# Shaping a minibinder against cellular retinoic acid-binding protein 2

The target, cellular retinoic acid-binding protein 2: MPNFSGNWKIIRSENFEELLKVLGVNVMLRKIAVAAASKPAVEIKQEGDTFYIKTSTTVRTTEINFKVGEEFEEQTVDGRPCKSLVKWESENKMVCEQKLLKGEGPKTSWTRELTNDGELILTMTADDVVCTRVYVRE

The starting binder, 68 residues long: QEEVLKEKVFEDDDGVKVFIRFFRRGGKKWIRVIAKDDEGAKLRMLSNEDNDQYEELKRFLMKYFNIN

Backbone model:
Amino acid sequence: MPNFSGNWKIIRSENFEELLKVLGVNVMLRKIAVAAASKPAVEIKQEGDTFYIKTSTTVRTTEINFKVGEEFEEQTVDGRPCKSLVKWESENKMVCEQKLLKGEGPKTSWTRELTNDGELILTMTADDVVCTRVYVRE
Amino acid sequence: QEEVLKEKVFEDDDGVKVFIRFFRRGGKKWIRVIAKDDEGAKLRMLSNEDNDQYEELKRFLMKYFNIN
Repeated sequence: MPNFSGNWKIIRSENFEELLKVLGVNVMLRKIAVAAASKPAVEIKQEGDTFYIKTSTTVRTTEINFKVGEEFEEQTVDGRPCKSLVKWESENKMVCEQKLLKGEGPKTSWTRELTNDGELILTMTADDVVCTRVYVRE
Repeated sequence: QEEVLKEKVFEDDDGVKVFIRFFRRGGKKWIRVIAKDDEGAKLRMLSNEDNDQYEELKRFLMKYFNIN
């Protein structure tokens, strides 16, 4: 079974600003966020279906703890509180659907996938816009 | 006790205000960015020269916001 555990360094990011735009983030805030969050570092600890994921950028650190199949709370990429539920799509890919705790907005989700080449692929989706980020183990 | 090196406030047509301050504190250079609208704070960012992305962030902010 593939294991997501490790310290991951980003090597590619596509469409992050477009994702923020669809989420209604102001243009000045989008430009700042792109500049400030350009090189996130990710630490993952996995034991079976239980995950800890820490994401660190220049300006903030986020941590989530979840078990696949059990709802948990986190924030959408633009910072709104949500309930999340992760399911396995395959042995090496998990999919998370999100529901806002309050208010309305674009439908959001994310995926994390391990490739045969040892890359971690994160997708973050808002409506029909997909942001892709690719990481390698340090 | 911040020694302000440069600061500027920007507001766009959406009413979002961005406050940018470059300052010295504790013998180190810092950048603070606060963005807010009439509903409150939307972004708060603080970095200093120990961060290896500090110079890139500084150059971006000065260029994008036309800070001399």

The site centred on a helical stretch of the target, largely nonpolar, that included M28, L29, K31, I32, A35 and A36. Nearby target loops supplied N26, S38, K39, T58 and V59. The binder faced this surface with several strands, a loop and a helix. All structures and binding effects described here were predicted by computer, and none was measured.

Each candidate was made from the working design, meaning the best one so far, and compared with it.

## The strands and loop facing target N26 and M28

The first candidate, F10L/D12T/L43Y, was far inferior by the score. Originally, binder F10 and D12 lay against target M28, D12 hydrogen-bonded to target N26, and L43 touched target I32. The altered binder sat differently, with L10 on target V59, T12 on target A35 and A36, and Y43 on target M28. With three changes and a new pose, no single cause could be identified.

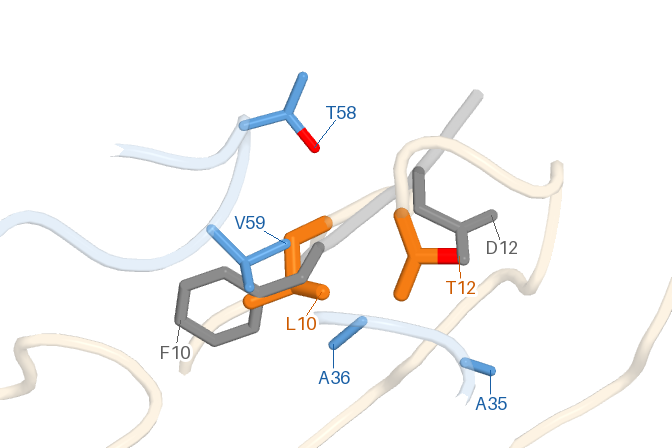
D12T and F10L near target A35, A36, T58 and V59, with the old binder laid onto the new pose, old side chains in gray, new ones in orange and target residues in blue. Each close-up shows one of several predicted models, with close polar atoms joined by dashes; the text goes by what most predictions agree on, which may be fewer bonds.

D14L had a strongly negative predicted effect. The aspartate in this binder loop had hydrogen-bonded to target N26, and the variant could not be placed reliably on the target. A leucine side chain cannot form that bond, which probably explained the loss.

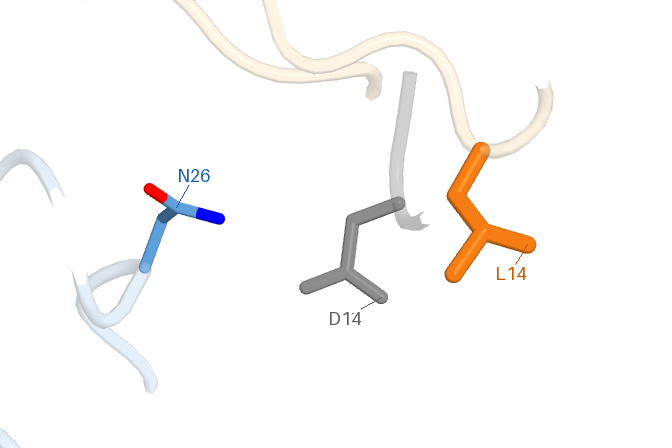
D14L beside target N26, with the variant laid onto the earlier pose.

## The binder's helix and fourth strand

A41V/Q53D was superior by the score and became the working design. Strand position 41 had no consistent target contact before or after. On the helix, Q53 had hydrogen-bonded to target S38 and rested against target K39, whereas D53 bonded to target T58. Binder E56 also gained a salt bridge to target K39, and L57 met target A35. The helix may have fitted better, though neither change was tested alone.

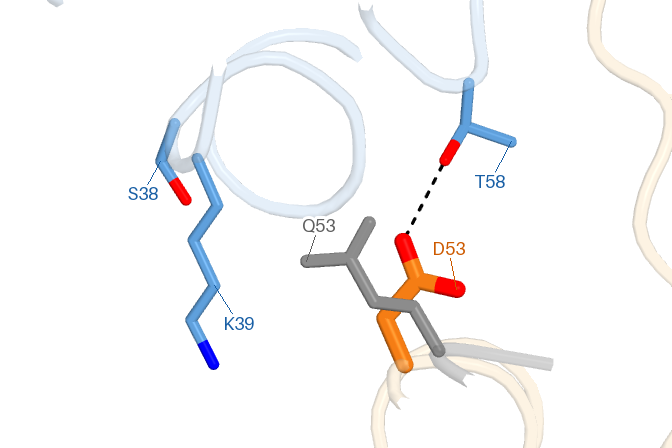
Q53D with target S38, K39 and T58.

For Y64F, the predicted effect was large and negative. The helix tyrosine had leaned on target K31, and phenylalanine touched both target K31 and M28. However, binder L57 lost its contacts with target A35 and A36, suggesting that removing a single hydroxyl changed how the helix sat.

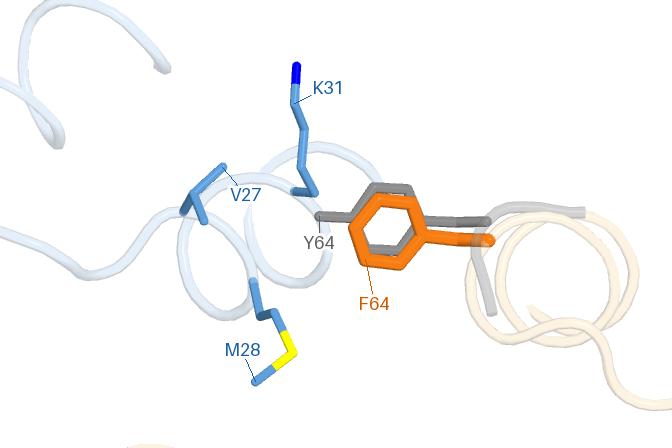
Y64F with target V27, M28 and K31.

L43K proved far inferior by the score. On the fourth strand, leucine had nestled among target L29, I32 and V59, and with lysine no dependable pose emerged. Burying a charge among nonpolar side chains is costly, and that was the likely problem.

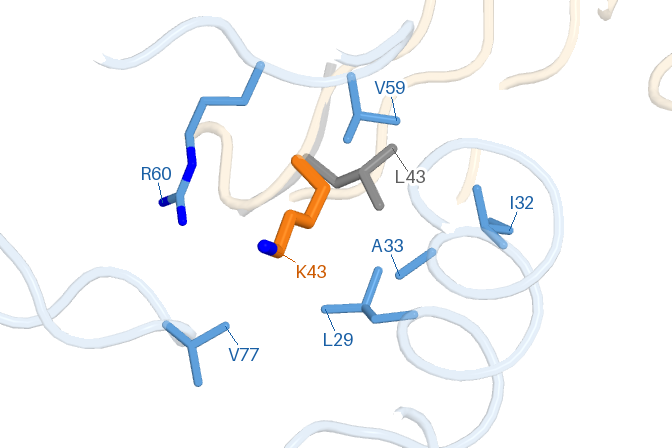
L43K overlaid on the earlier pose, near target L29, I32, A33 and V59.

V18S/R44E/E56R had a strongly negative predicted effect. On the second strand, V18 had touched target M28 and I32, while serine kept only M28. Position 44 grazed target T58 and V59 in either form. R56 replaced the salt bridge to target K39 with hydrogen bonds to target S38 and the backbone of target A35, and binder F10 and Y64 gained contact with target M28. The lost packing and charge pairing may have outweighed these additions.

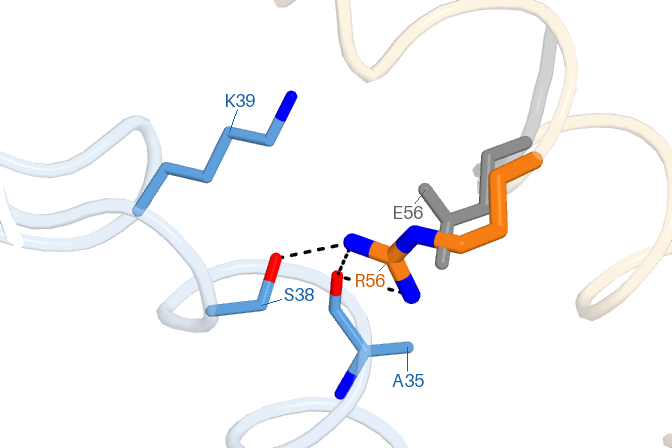
E56R with target A35, S38 and K39.

## The polar edges and the first strand

By the score, D12F/D14L/L46Q was far inferior. Both aspartates had hydrogen-bonded to target N26, while L46 on the fourth strand had only brushed target T58. The variant's placement was uncertain. Losing both partners of target N26 was a plausible cause, especially as D14L had been damaging alone.

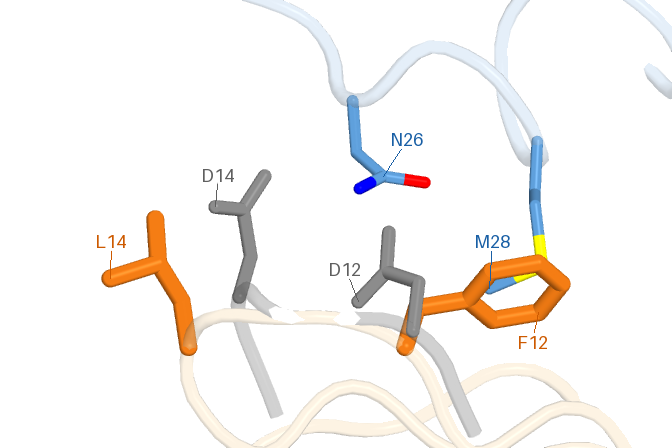
D12F and D14L overlaid on the earlier pose, beside target N26 and M28.

L43D/D53Y had a large negative predicted effect and gave no reliable pose. It put a charge where leucine had met target L29, I32 and V59, and a bulky ring where aspartate had bonded to target T58. The result with L43K suggested that the charge might have been enough, leaving the tyrosine's role unknown.

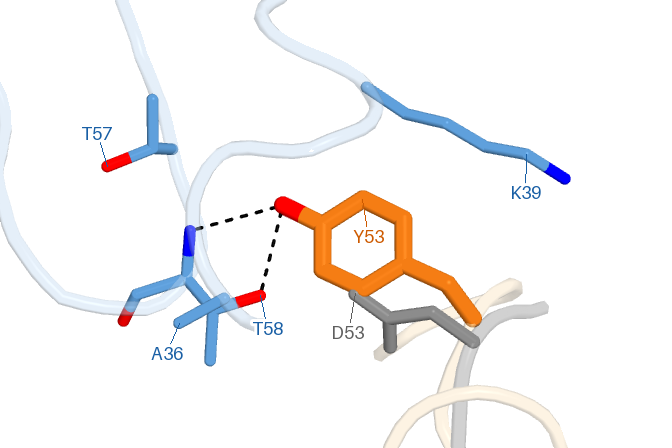
D53Y with target A36, K39, T57 and T58.

With F10V, the predicted effect was positive, and the change was carried forward. In the working design, F10 on the first strand had lacked a consistent target contact, and valine just reached target M28. Binder Y64 also gained contact with that methionine. Meanwhile, binder D53 gave up its bond to target T58 and took over the salt bridge to target K39 from E56. The smaller side chain may have let the binder settle differently, since its own light contact explained little.

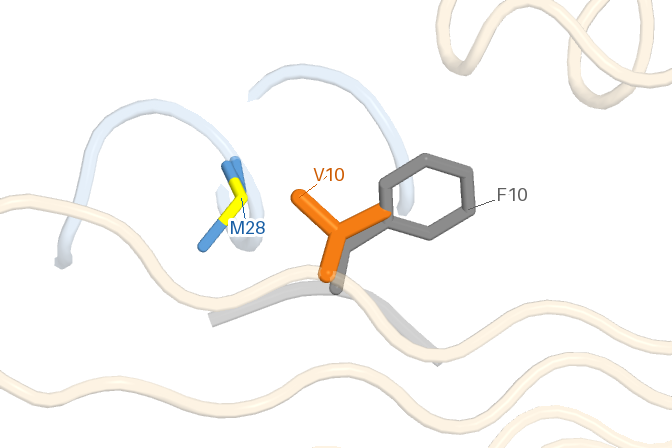
F10V beside target M28.

D14E left the score essentially unchanged and was not kept. Glutamate preserved the loop's hydrogen bond to target N26, although binder D53 lost its salt bridge to target K39. Set beside D14L, this suggested that the ability to accept a hydrogen bond mattered more than side-chain length.

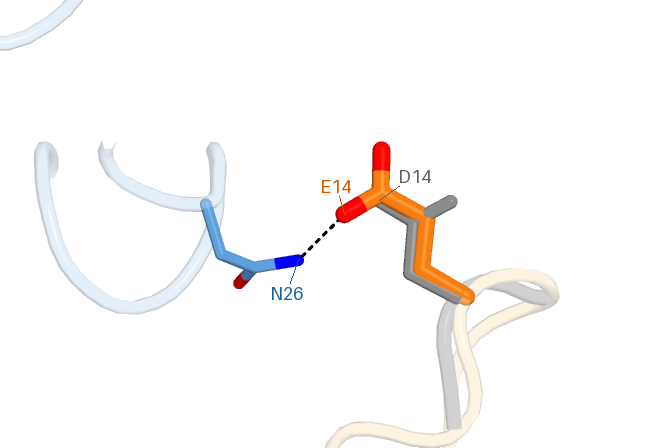
D14E beside target N26.

The predicted effect of D52E was neutral, so D52 stayed. Neither residue at this binder loop position made lasting contact with the target, and the charge was conserved.

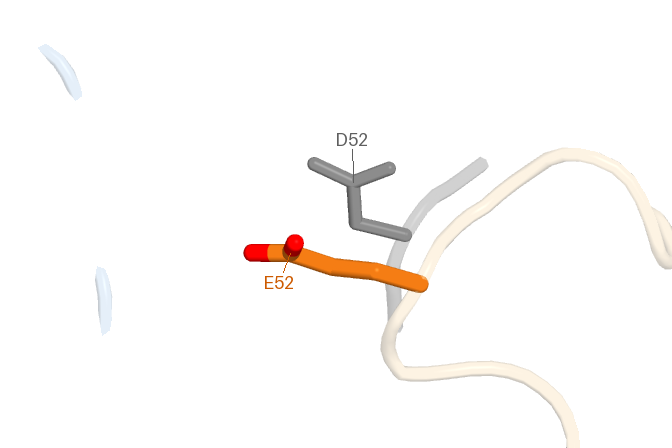
D52E, with no target residue close enough to be drawn.

## The nonpolar centre and the target's T58–V59 loop

A35E/L43S/F60H came out far inferior by the score. The binder's own A35, on its third strand, had touched target L29. L43 had met target L29, I32 and V59, and F60 on the helix had covered target K31, I32 and A35. With all three made polar or charged, no trustworthy pose was found, probably because the nonpolar centre had lost its matching surface.

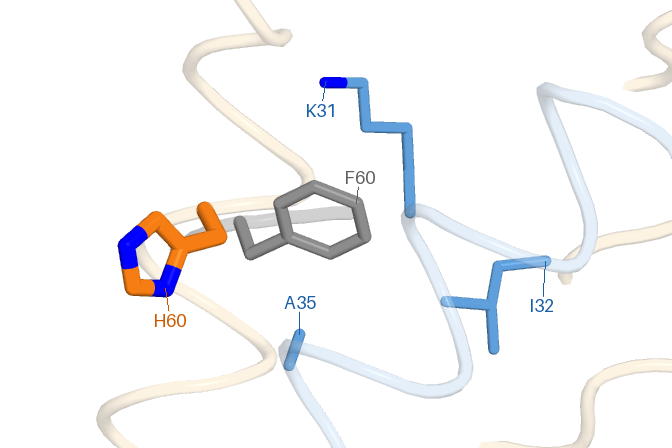
F60H overlaid on the earlier pose, with target K31, I32 and A35.

M45F/S47I/D53Q was superior by the score and became the working design. On the fourth strand, F45 lay against target A36, T58 and V59 as methionine had, and position 47 still only skimmed target T58. The restored Q53 exchanged a salt bridge to target K39 for hydrogen bonds to target S38 and T58, while still touching that lysine. Binder L43 lost contact with target L29. The more rigid ring or the glutamine's bonds could have helped, but their contributions could not be separated.

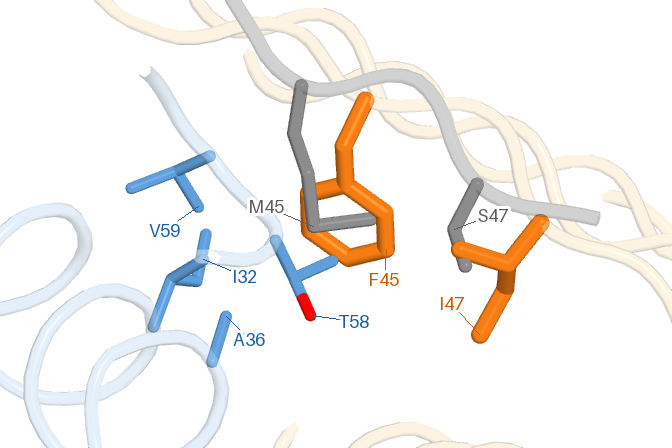
M45F and S47I with target I32, A36, T58 and V59.

L43V was about level by the score, and leucine was retained. Leucine had pressed against target I32 and V59, while the shorter valine only brushed those residues and target L29. A smaller side chain seemed tolerable here when it remained nonpolar.

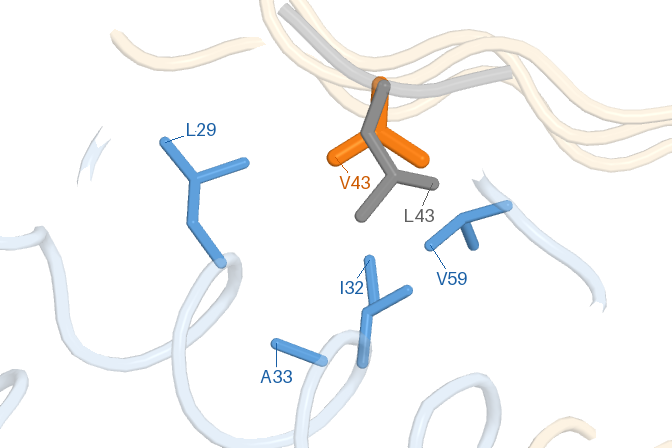
L43V with target L29, I32, A33 and V59.

The predicted effect of D12M/Q53E was strongly negative. D12 had bonded to target N26 and touched target M28, and Q53 had bonded to target S38 and T58. The variant had no reliable placement. Since position 53 had already accommodated an acidic residue, suspicion fell more on D12M, though it was not tested alone.

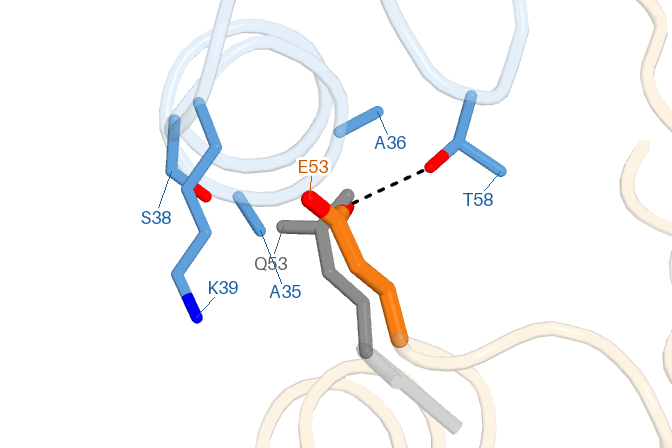
Q53E with target A35, A36, S38, K39 and T58.

F45H was far inferior by the score. Histidine kept the contacts with target A36, T58 and V59 and added hydrogen bonds to that threonine's side chain and backbone, while binder V33 reached target I32. But binder V16 lost target L29, L43 lost target V59, and Q53 lost its bond to target T58. The polar ring apparently gained its bonds at its neighbours' expense.

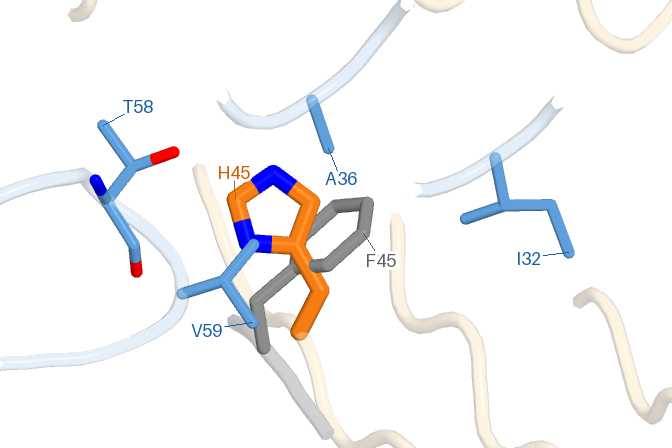
F45H with target I32, A36, T58 and V59.

Q1E/D52P made no appreciable difference to the score and was not adopted. Binder position 1 had no consistent target contact either way, and proline removed a faint contact between loop position 52 and target K39. Binder L57 gained target T58 as F45 lost target A36, with little apparent net effect.

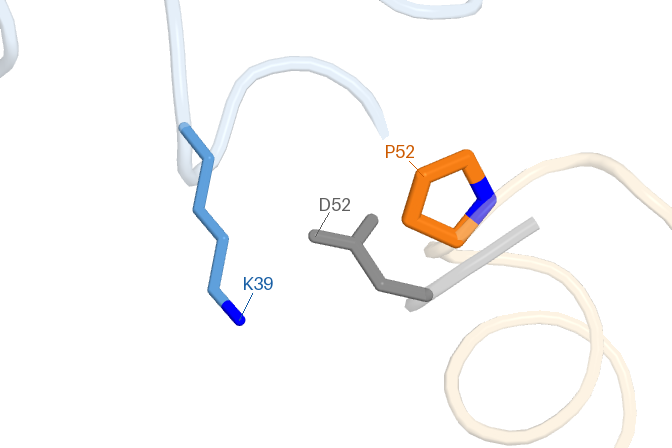
D52P near target K39.

## What this target wants from a binder

The best design overall carried F10V/A41V/M45F/S47I. It was far superior to the start by the score, and its interface was predicted with confidence.

Its sequence: QEEVLKEKVVEDDDGVKVFIRFFRRGGKKWIRVIAKDDEGVKLRFLINEDNDQYEELKRFLMKYFNIN

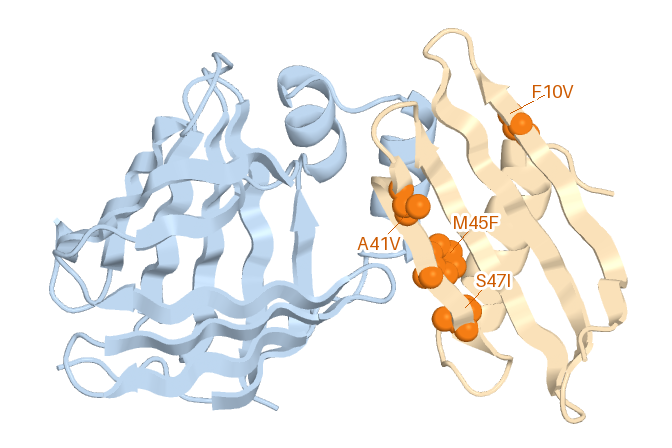
The final complex, with the target in pale blue, the binder in pale orange and the side chains that differ from the start as orange spheres.

The predictions favored a nonpolar centre. Binder V10, V16, V18, Y64 and F65 gathered around target M28, while V18, L43, F60 and F65 covered target I32, and L57 met target A35 and A36. Position 43 suited leucine or valine, and position 45 suited phenylalanine against target A36, T58 and V59. Valine was preferred to phenylalanine at position 10, and tyrosine to phenylalanine at 64.

At the edges, the predictions favored hydrogen-bonding partners: aspartate at binder position 12 and aspartate or glutamate at 14 for target N26. The best design used glutamine at 53 for target S38 and T58, although aspartate was also accommodated there.

The changes to avoid, by these predictions, were a charge at binder position 43, histidine at 45, and nonpolar replacements for the partners of target N26. Extra hydrogen bonds were no guarantee of a better design when the surrounding packing suffered.